# Varying a nanobody against an S4 domain protein

The target, an RNA-binding S4 domain-containing protein from Thermotogales: MRIDKFLKLSGLIKRRKVSQEMIKAKMVKRNGITLKAGSRISEGDVLEIEFYNKRLKIRVKNLDPKKPEYEVLEETRVWSDSP

The starting nanobody, numbered sequentially rather than by an antibody scheme: QVQLVESGGGLVQAGGSLRLSCAASGNIYNIREMGWYRQTPGSQRELVATILITASAGAGNTNYVDSVKGRFTISGDNAKNTVYLQMSSLKPEDTAVYYCNLVEFGIGDDDDEKYWGQGTQVTVSS

The predicted pose of the binder on its target:
Amino acid sequence: MRIDKFLKLSGLIKRRKVSQEMIKAKMVKRNGITLKAGSRISEGDVLEIEFYNKRLKIRVKNLDPKKPEYEVLEETRVWSDSP
Amino acid sequence: QVQLVESGGGLVQAGGSLRLSCAASGNIYNIREMGWYRQTPGSQRELVATILITASAGAGNTNYVDSVKGRFTISGDNAKNTVYLQMSSLKPEDTAVYYCNLVEFGIGDDDDEKYWGQGTQVTVSS
């Protein structure tokens, strides 16, 4: 399954266009390697999403074509330059 | 916390033009949606235009309500954290309070964060 489709269908990122822009901004990694828009993922993959106020590490539980699922492994608040 | 300040509203004759500005301040994400909504008394706020602003480019996807297509243009200036609504060929039906909106996207279980300005009155006389 393509990473942008997974992010949308799983509900991790609610809008497909936002997920595409986050991938372009290099916010999505697998094993320290930045994924591209065409990157494909597999069940059991561990993804790290670096957002402005947190880093989210997830495992791909399944790739159900209608509702793929993930589990949150870690959630870390990232230091903000603002309160 | 994000604060939005609108400006540029006022009274204009039909067929005229106005440029609305919305300056954002505070801790603002580089990937966000900004836009303009409008409201008349007794009605819900209606979408006018949105723009998706990204870290690498100011020109993201734009979206317009059909009634303003070809007449209104939304644009952004990332250096100033400001979006604009250039309104042309104004009609009396465009009379409303115009509100700036900013959306910071949540991921996972987080909700989006929405921010609103106080609004600026636009009045188009016939």

The site combines a helical stretch of the target (Lys17 to Ala25), the loop before it (Leu12 to Arg15), and the strands flanking Tyr52. It mixes exposed hydrophobic side chains with many positive charges. All structures and outcomes here are computed from models of the interface, not measured.

## Y29F, I31L and F105D

What happens when Y29F, I31L and F105D alter CDR1 and CDR3 together? The binder's Tyr29 rests on target Tyr52, its Ile31 on Glu21, Met22 and Met27, and its Phe105 on Arg15 and Val18.

Predicted binding is far weaker, and the model finds no reliable placement. Burying aspartate beside target Val18 could be costly, though the reshaped side chain at 31 may also contribute.

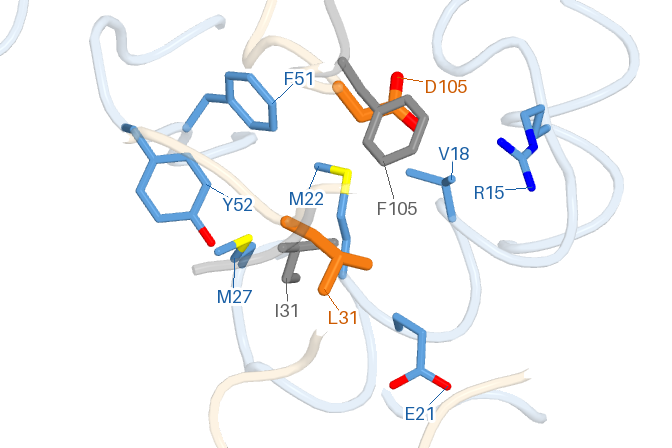
I31L and F105D are overlaid on the earlier pose near target Arg15, Val18 and Met22, with old side chains gray, new ones orange and target residues blue. These views use one predicted model apiece and draw its polar contacts as dashes; some don't hold up in repeat predictions, and the text doesn't count them.

## E33R and S56F

How does the nanobody fare with E33R in CDR1 and S56F in CDR2? Its Glu33 forms a salt bridge with target Arg15, while its Ser56 has no lasting contact.

The variant is much less likely to bind, by the model, and its position is uncertain. Charge reversal and added bulk are both possible causes, but this pair cannot separate them.

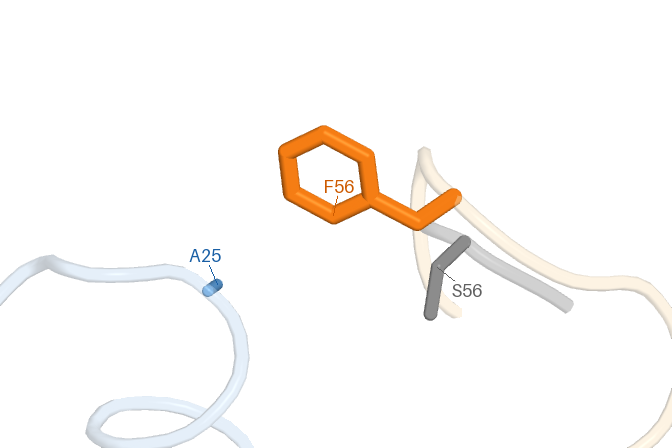
S56F is overlaid on the earlier pose beside target Ala25.

## Y29R, I31L and I107T

What do Y29R, I31L and I107T do? Binder Tyr29 and Ile31 meet target Tyr52 and the helix respectively, and Ile107 in CDR3 lies against target Phe51, Lys54 and Leu56.

The variant ranks far lower, with no dependable pose. Threonine may offer too little hydrophobic surface at 107, although both CDR1 changes remain suspects.

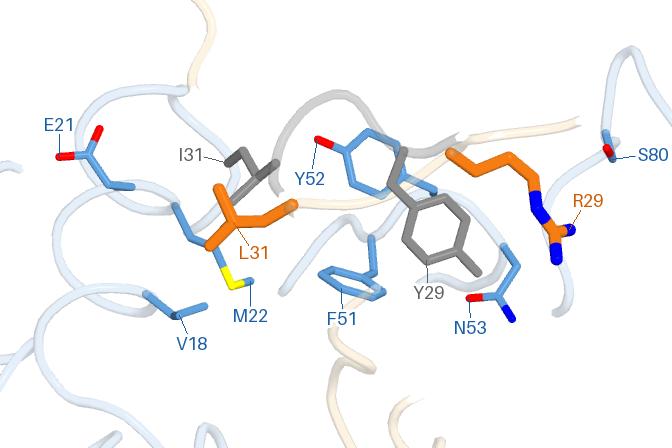
I31L and Y29R are overlaid on the earlier pose near target Glu21, Met22 and Tyr52.

## N30G and I31W

What follows from N30G and I31W in CDR1? Binder Asn30 and Ile31 both hydrogen-bond to target Tyr52 through their backbones, and Ile31 also touches Glu21, Met22 and Met27.

The pair is expected to reduce affinity sharply, and no clear binding arrangement emerges. Tryptophan may crowd the methionines, while glycine could loosen the loop.

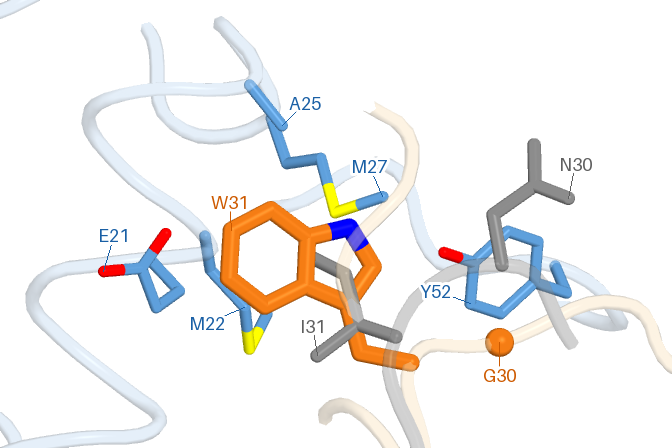
I31W and N30G are overlaid on the earlier pose near target Met22, Met27 and Tyr52.

## E33G and G106S

What is the effect of E33G with G106S? Binder Glu33 pairs with target Arg15, and Gly106 in CDR3 only grazes Leu12 and Lys14.

Predicted binding is much weaker, without a trustworthy pose. The glutamate's charge is gone, but shape may be the issue: glycine allows backbone angles that serine disfavors.

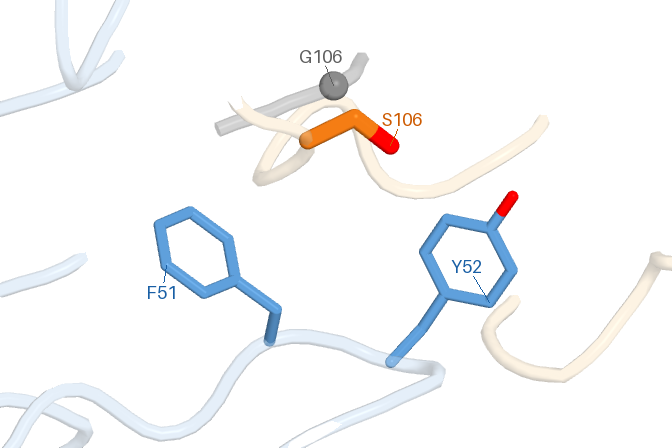
G106S is shown with target Phe51 and Tyr52.

## N27Y and D112S

How do N27Y and D112S affect the edges of the interface? Binder Asn27 in CDR1 brushes target Ser80, and Asp112 in CDR3 brushes Lys14.

The variant ranks far lower and cannot be placed with confidence. Such faint contacts do not explain so large a drop, though losing negative charge near a basic surface could matter.

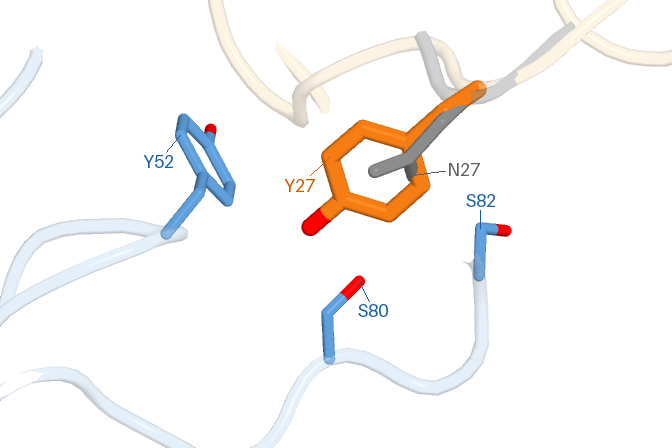
N27Y is overlaid on the earlier pose near target Tyr52, Ser80 and Ser82.

## Y29W and T54S

What comes of Y29W and T54S? Binder Tyr29 lies on target Tyr52, and Thr54 in CDR2 lies against Glu21.

Predicted binding is weaker. Trp29 reaches target Asn53 as well as Tyr52, and Ser54 adds a hydrogen bond to Glu21, while binder Ile31 loses its backbone bond to Tyr52. The larger ring may shift CDR1 unfavorably, or the methyl group of Thr54 may be missed.

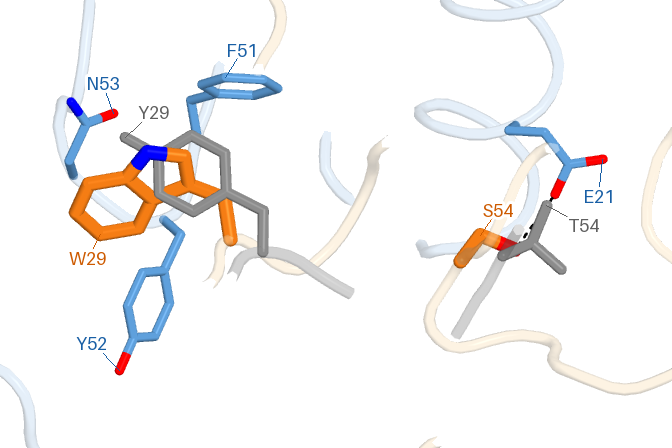
Y29W and T54S are shown with target Glu21, Tyr52 and Asn53.

## Y29S and S56F

How does Y29S combine with S56F? Binder Tyr29 touches target Tyr52, and Ser56 has no steady partner.

This variant ranks higher and becomes the running best, carrying both changes forward. Ser29 still meets Tyr52, binder Glu104 now joins it, and Phe56 settles on target Lys24 and Ala25. Less bulk at 29 may let the loops close around Tyr52, or the added helix contact may help. The backbone bond from Ile31 disappears here too, so it seems dispensable.

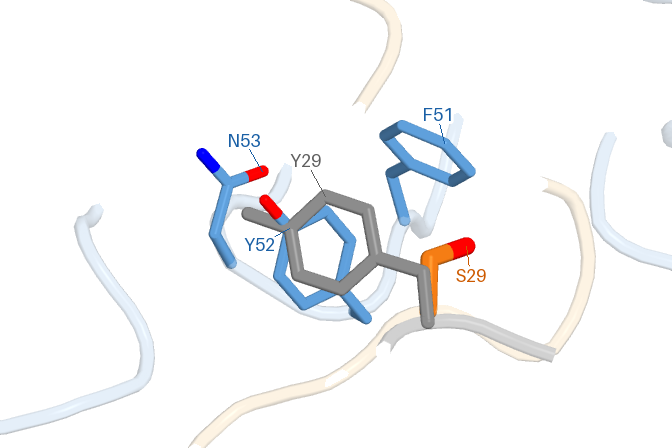
Y29S is shown with target Phe51, Tyr52 and Asn53.

## N27F, I31L and D110T

What do N27F, I31L and D110T bring? In the running best, Asn27 touches target Tyr52 and Trp79, Ile31 touches Glu21 and both methionines, and Asp110 in CDR3 forms salt bridges with Lys54 and Arg77.

They are expected to reduce affinity greatly. Phe27 merely skims target Pro83, Leu31 loses Glu21, and Thr110 hardly reaches Lys14 and Lys54. Other contacts shift too. The lost salt bridges are a plausible cause, though all three positions give something up.

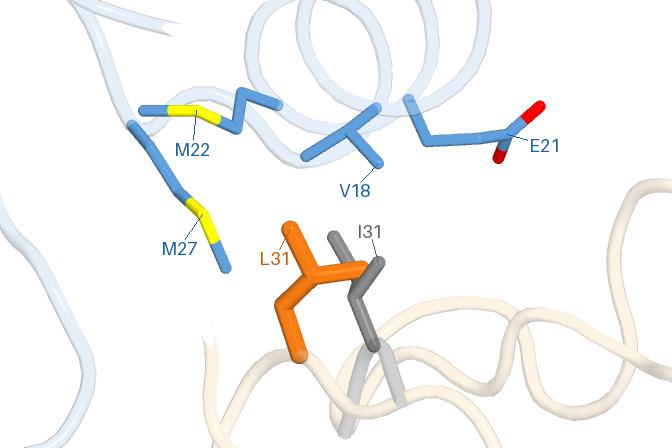
I31L is shown with target Val18, Glu21, Met22 and Met27.

## E33R, F56S and E104Q

What happens with E33R, F56S and E104Q? Binder Glu33 pairs with target Arg15, Phe56 covers Lys24 and Ala25, and Glu104 in CDR3 touches Tyr52.

The variant is more likely to bind, by the model, and all three changes enter the running best. Gln104 keeps Tyr52, Ser56 grazes Glu21, and Arg33 sits near the like charge of Arg15. Binder Asp112 now bridges to Arg15, perhaps compensating, and Ile107 gains Ile13, while Asp109 loses its bridge to Lys54. E33R and S56F have now each appeared in an improved variant, so their earlier joint result probably depends on context.

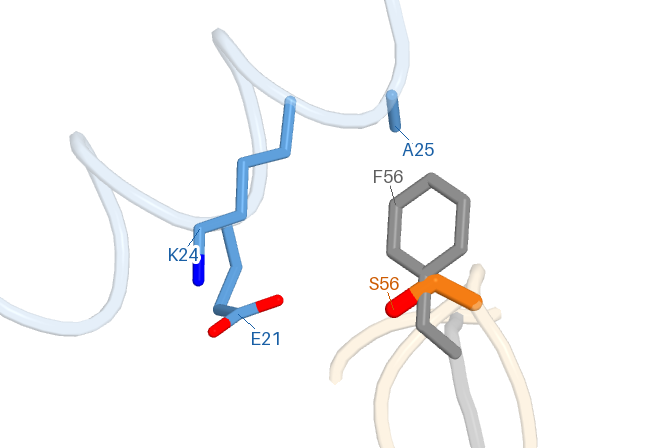
F56S is shown with target Glu21, Lys24 and Ala25.

## F105L and D110E

How does CDR3 respond to F105L and D110E? Its Phe105 lies on target Arg15 and Val18, and its Asp110 bridges to Lys54 and Arg77 near Glu75.

Predicted binding is far weaker, and the pose is unresolved. Both changes preserve chemical class, which suggests that the flat ring, the short reach of aspartate, or both are needed for the fit.

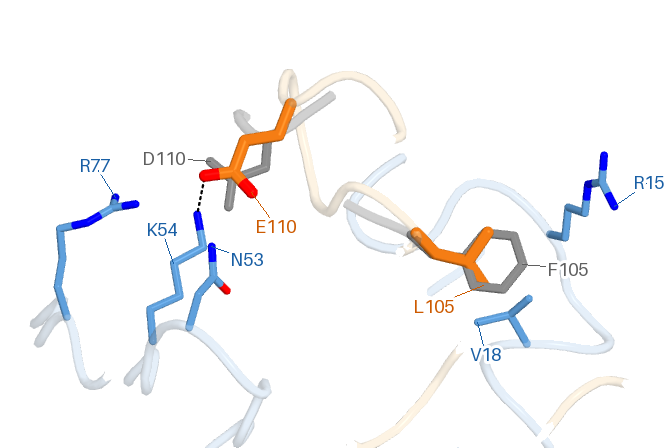
D110E and F105L are shown with target Arg15, Val18, Lys54 and Arg77.

## I31Y, T54K and G108F

What results from I31Y, T54K and G108F? Binder Ile31 and Thr54 sit against the target helix at Glu21, and Gly108 in CDR3 makes a backbone-to-backbone hydrogen bond with Leu12.

The variant ranks far lower, with no convincing placement. Every change adds bulk at a close contact, so crowding is a likely reason, even though lysine could in principle pair with Glu21.

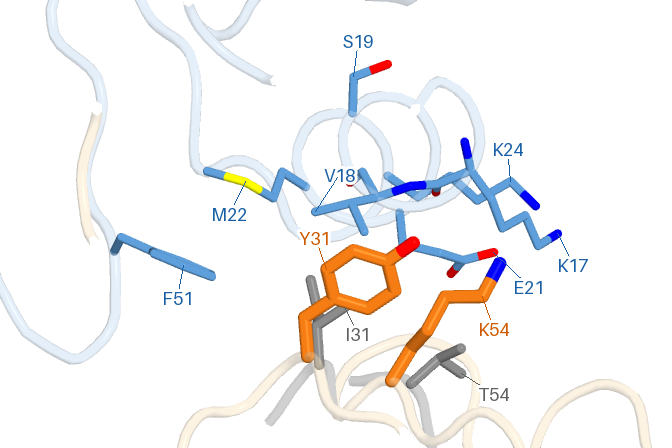
I31Y and T54K are overlaid on the earlier pose near target Lys17, Glu21 and Met22.

## I31V and L52M

What is the effect of I31V and L52M? Binder Ile31 spans target Glu21, Met22 and Met27, and Leu52 in CDR2 leans on Lys17.

The pair is expected to reduce affinity. The shorter Val31 misses Met27, and Met52 leaves Lys17 and only brushes Val18. Binder Asn27 gains target Trp79, but this apparently does not offset the looser packing.

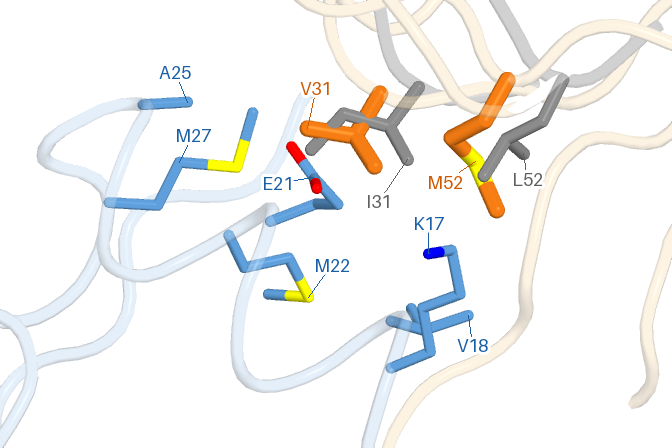
I31V and L52M are shown with target Lys17, Val18, Met22 and Met27.

## I107K and D109S

How do I107K and D109S play out in CDR3? Ile107 nestles among target Ile13, Met22, Phe51, Lys54 and Leu56, while Asp109 lightly touches Lys54.

The variant is far less likely to bind, by the model, which settles on no pose. Lysine would put a charge in a mostly hydrophobic pocket beside target Lys54, and losing Asp109 could compound the repulsion.

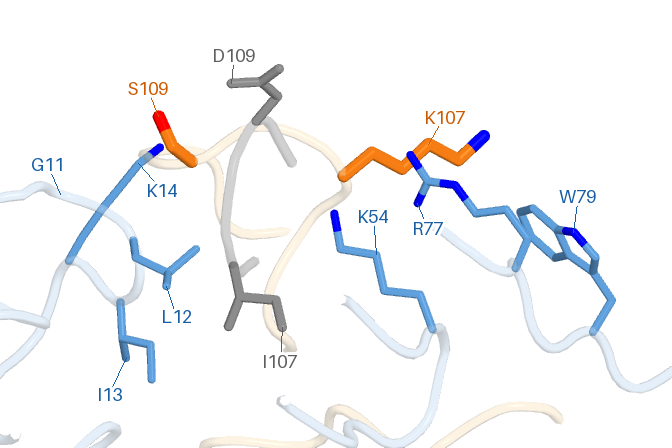
I107K and D109S are overlaid on the earlier pose near target Ile13, Lys14 and Lys54.

## A55P and S56N

What do A55P and S56N do in CDR2? Binder Ala55 just reaches target Ala25, and Ser56 just reaches Glu21.

They are expected to enhance affinity, and both join the running best. Asn56 hydrogen-bonds to the backbone and side chain of Glu21 and rests on Lys24. Binder Thr54 also bonds to Glu21, and Asp109 regains its bridge to Lys54. Pro55 adds no contact but may stiffen the loop, so the credit cannot be divided.

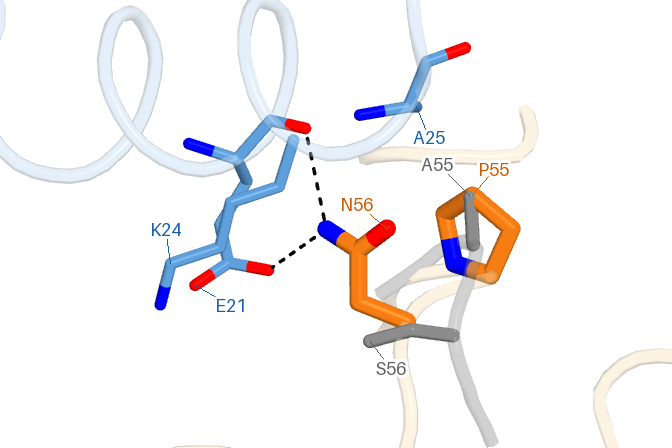
S56N and A55P are shown with target Glu21, Lys24 and Ala25.

## N27P and Q104R

What comes of N27P and Q104R? Binder Asn27 and Gln104 both lie against target Tyr52.

Predicted binding is much weaker. Pro27 rests on target Trp79 instead, and Arg104 only skims Tyr52 and Trp79. The looser hold on Tyr52 may be responsible, and proline could also distort CDR1.

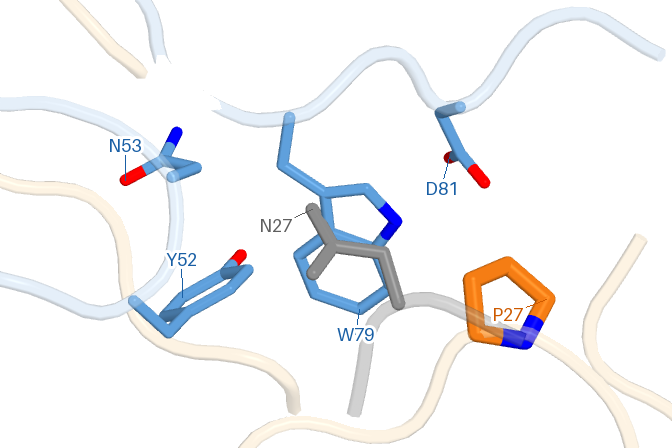
N27P is shown with target Tyr52, Asn53, Trp79 and Asp81.

## The resulting design

The best design overall carries Y29S, E33R, A55P, S56N and E104Q. It ranks far higher than the start, and its predicted interface is confident.

Its sequence: QVQLVESGGGLVQAGGSLRLSCAASGNISNIRRMGWYRQTPGSQRELVATILITPNAGAGNTNYVDSVKGRFTISGDNAKNTVYLQMSSLKPEDTAVYYCNLVQFGIGDDDDEKYWGQGTQVTVSS

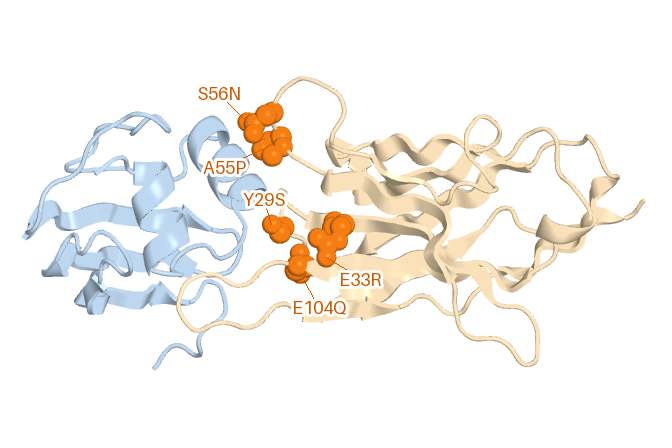
The whole final complex has the target in pale blue, the binder in pale orange and the side chains that differ from the start as orange spheres.

## What this target wants

Because the changes come in groups, these preferences are inferences. The predictions favor close-fitting hydrophobic residues on the binder: Ile31 against target Met22 and Met27, Leu52 against Lys17, Phe105 over Arg15 and Val18, and Ile107 beside Met22 and Phe51.

They also favor an acidic CDR3, with Asp109, Asp110 and Asp112 facing target Lys54, Arg77 and Arg15, and Gly108 bringing the backbone against Leu12 and Lys14. Neutral polar side chains suit the rest: Asn27, Ser29 and Gln104 around target Tyr52, and Thr54 and Asn56 at Glu21, with Pro55 between them. Binder position 33 tolerates arginine when Asp112 partners target Arg15.

The predictions argue against resizing or reshaping Ile31, replacing Phe105, making position 107 polar, adding side chains at Gly106 or Gly108, and removing the CDR3 aspartates or lengthening Asp110.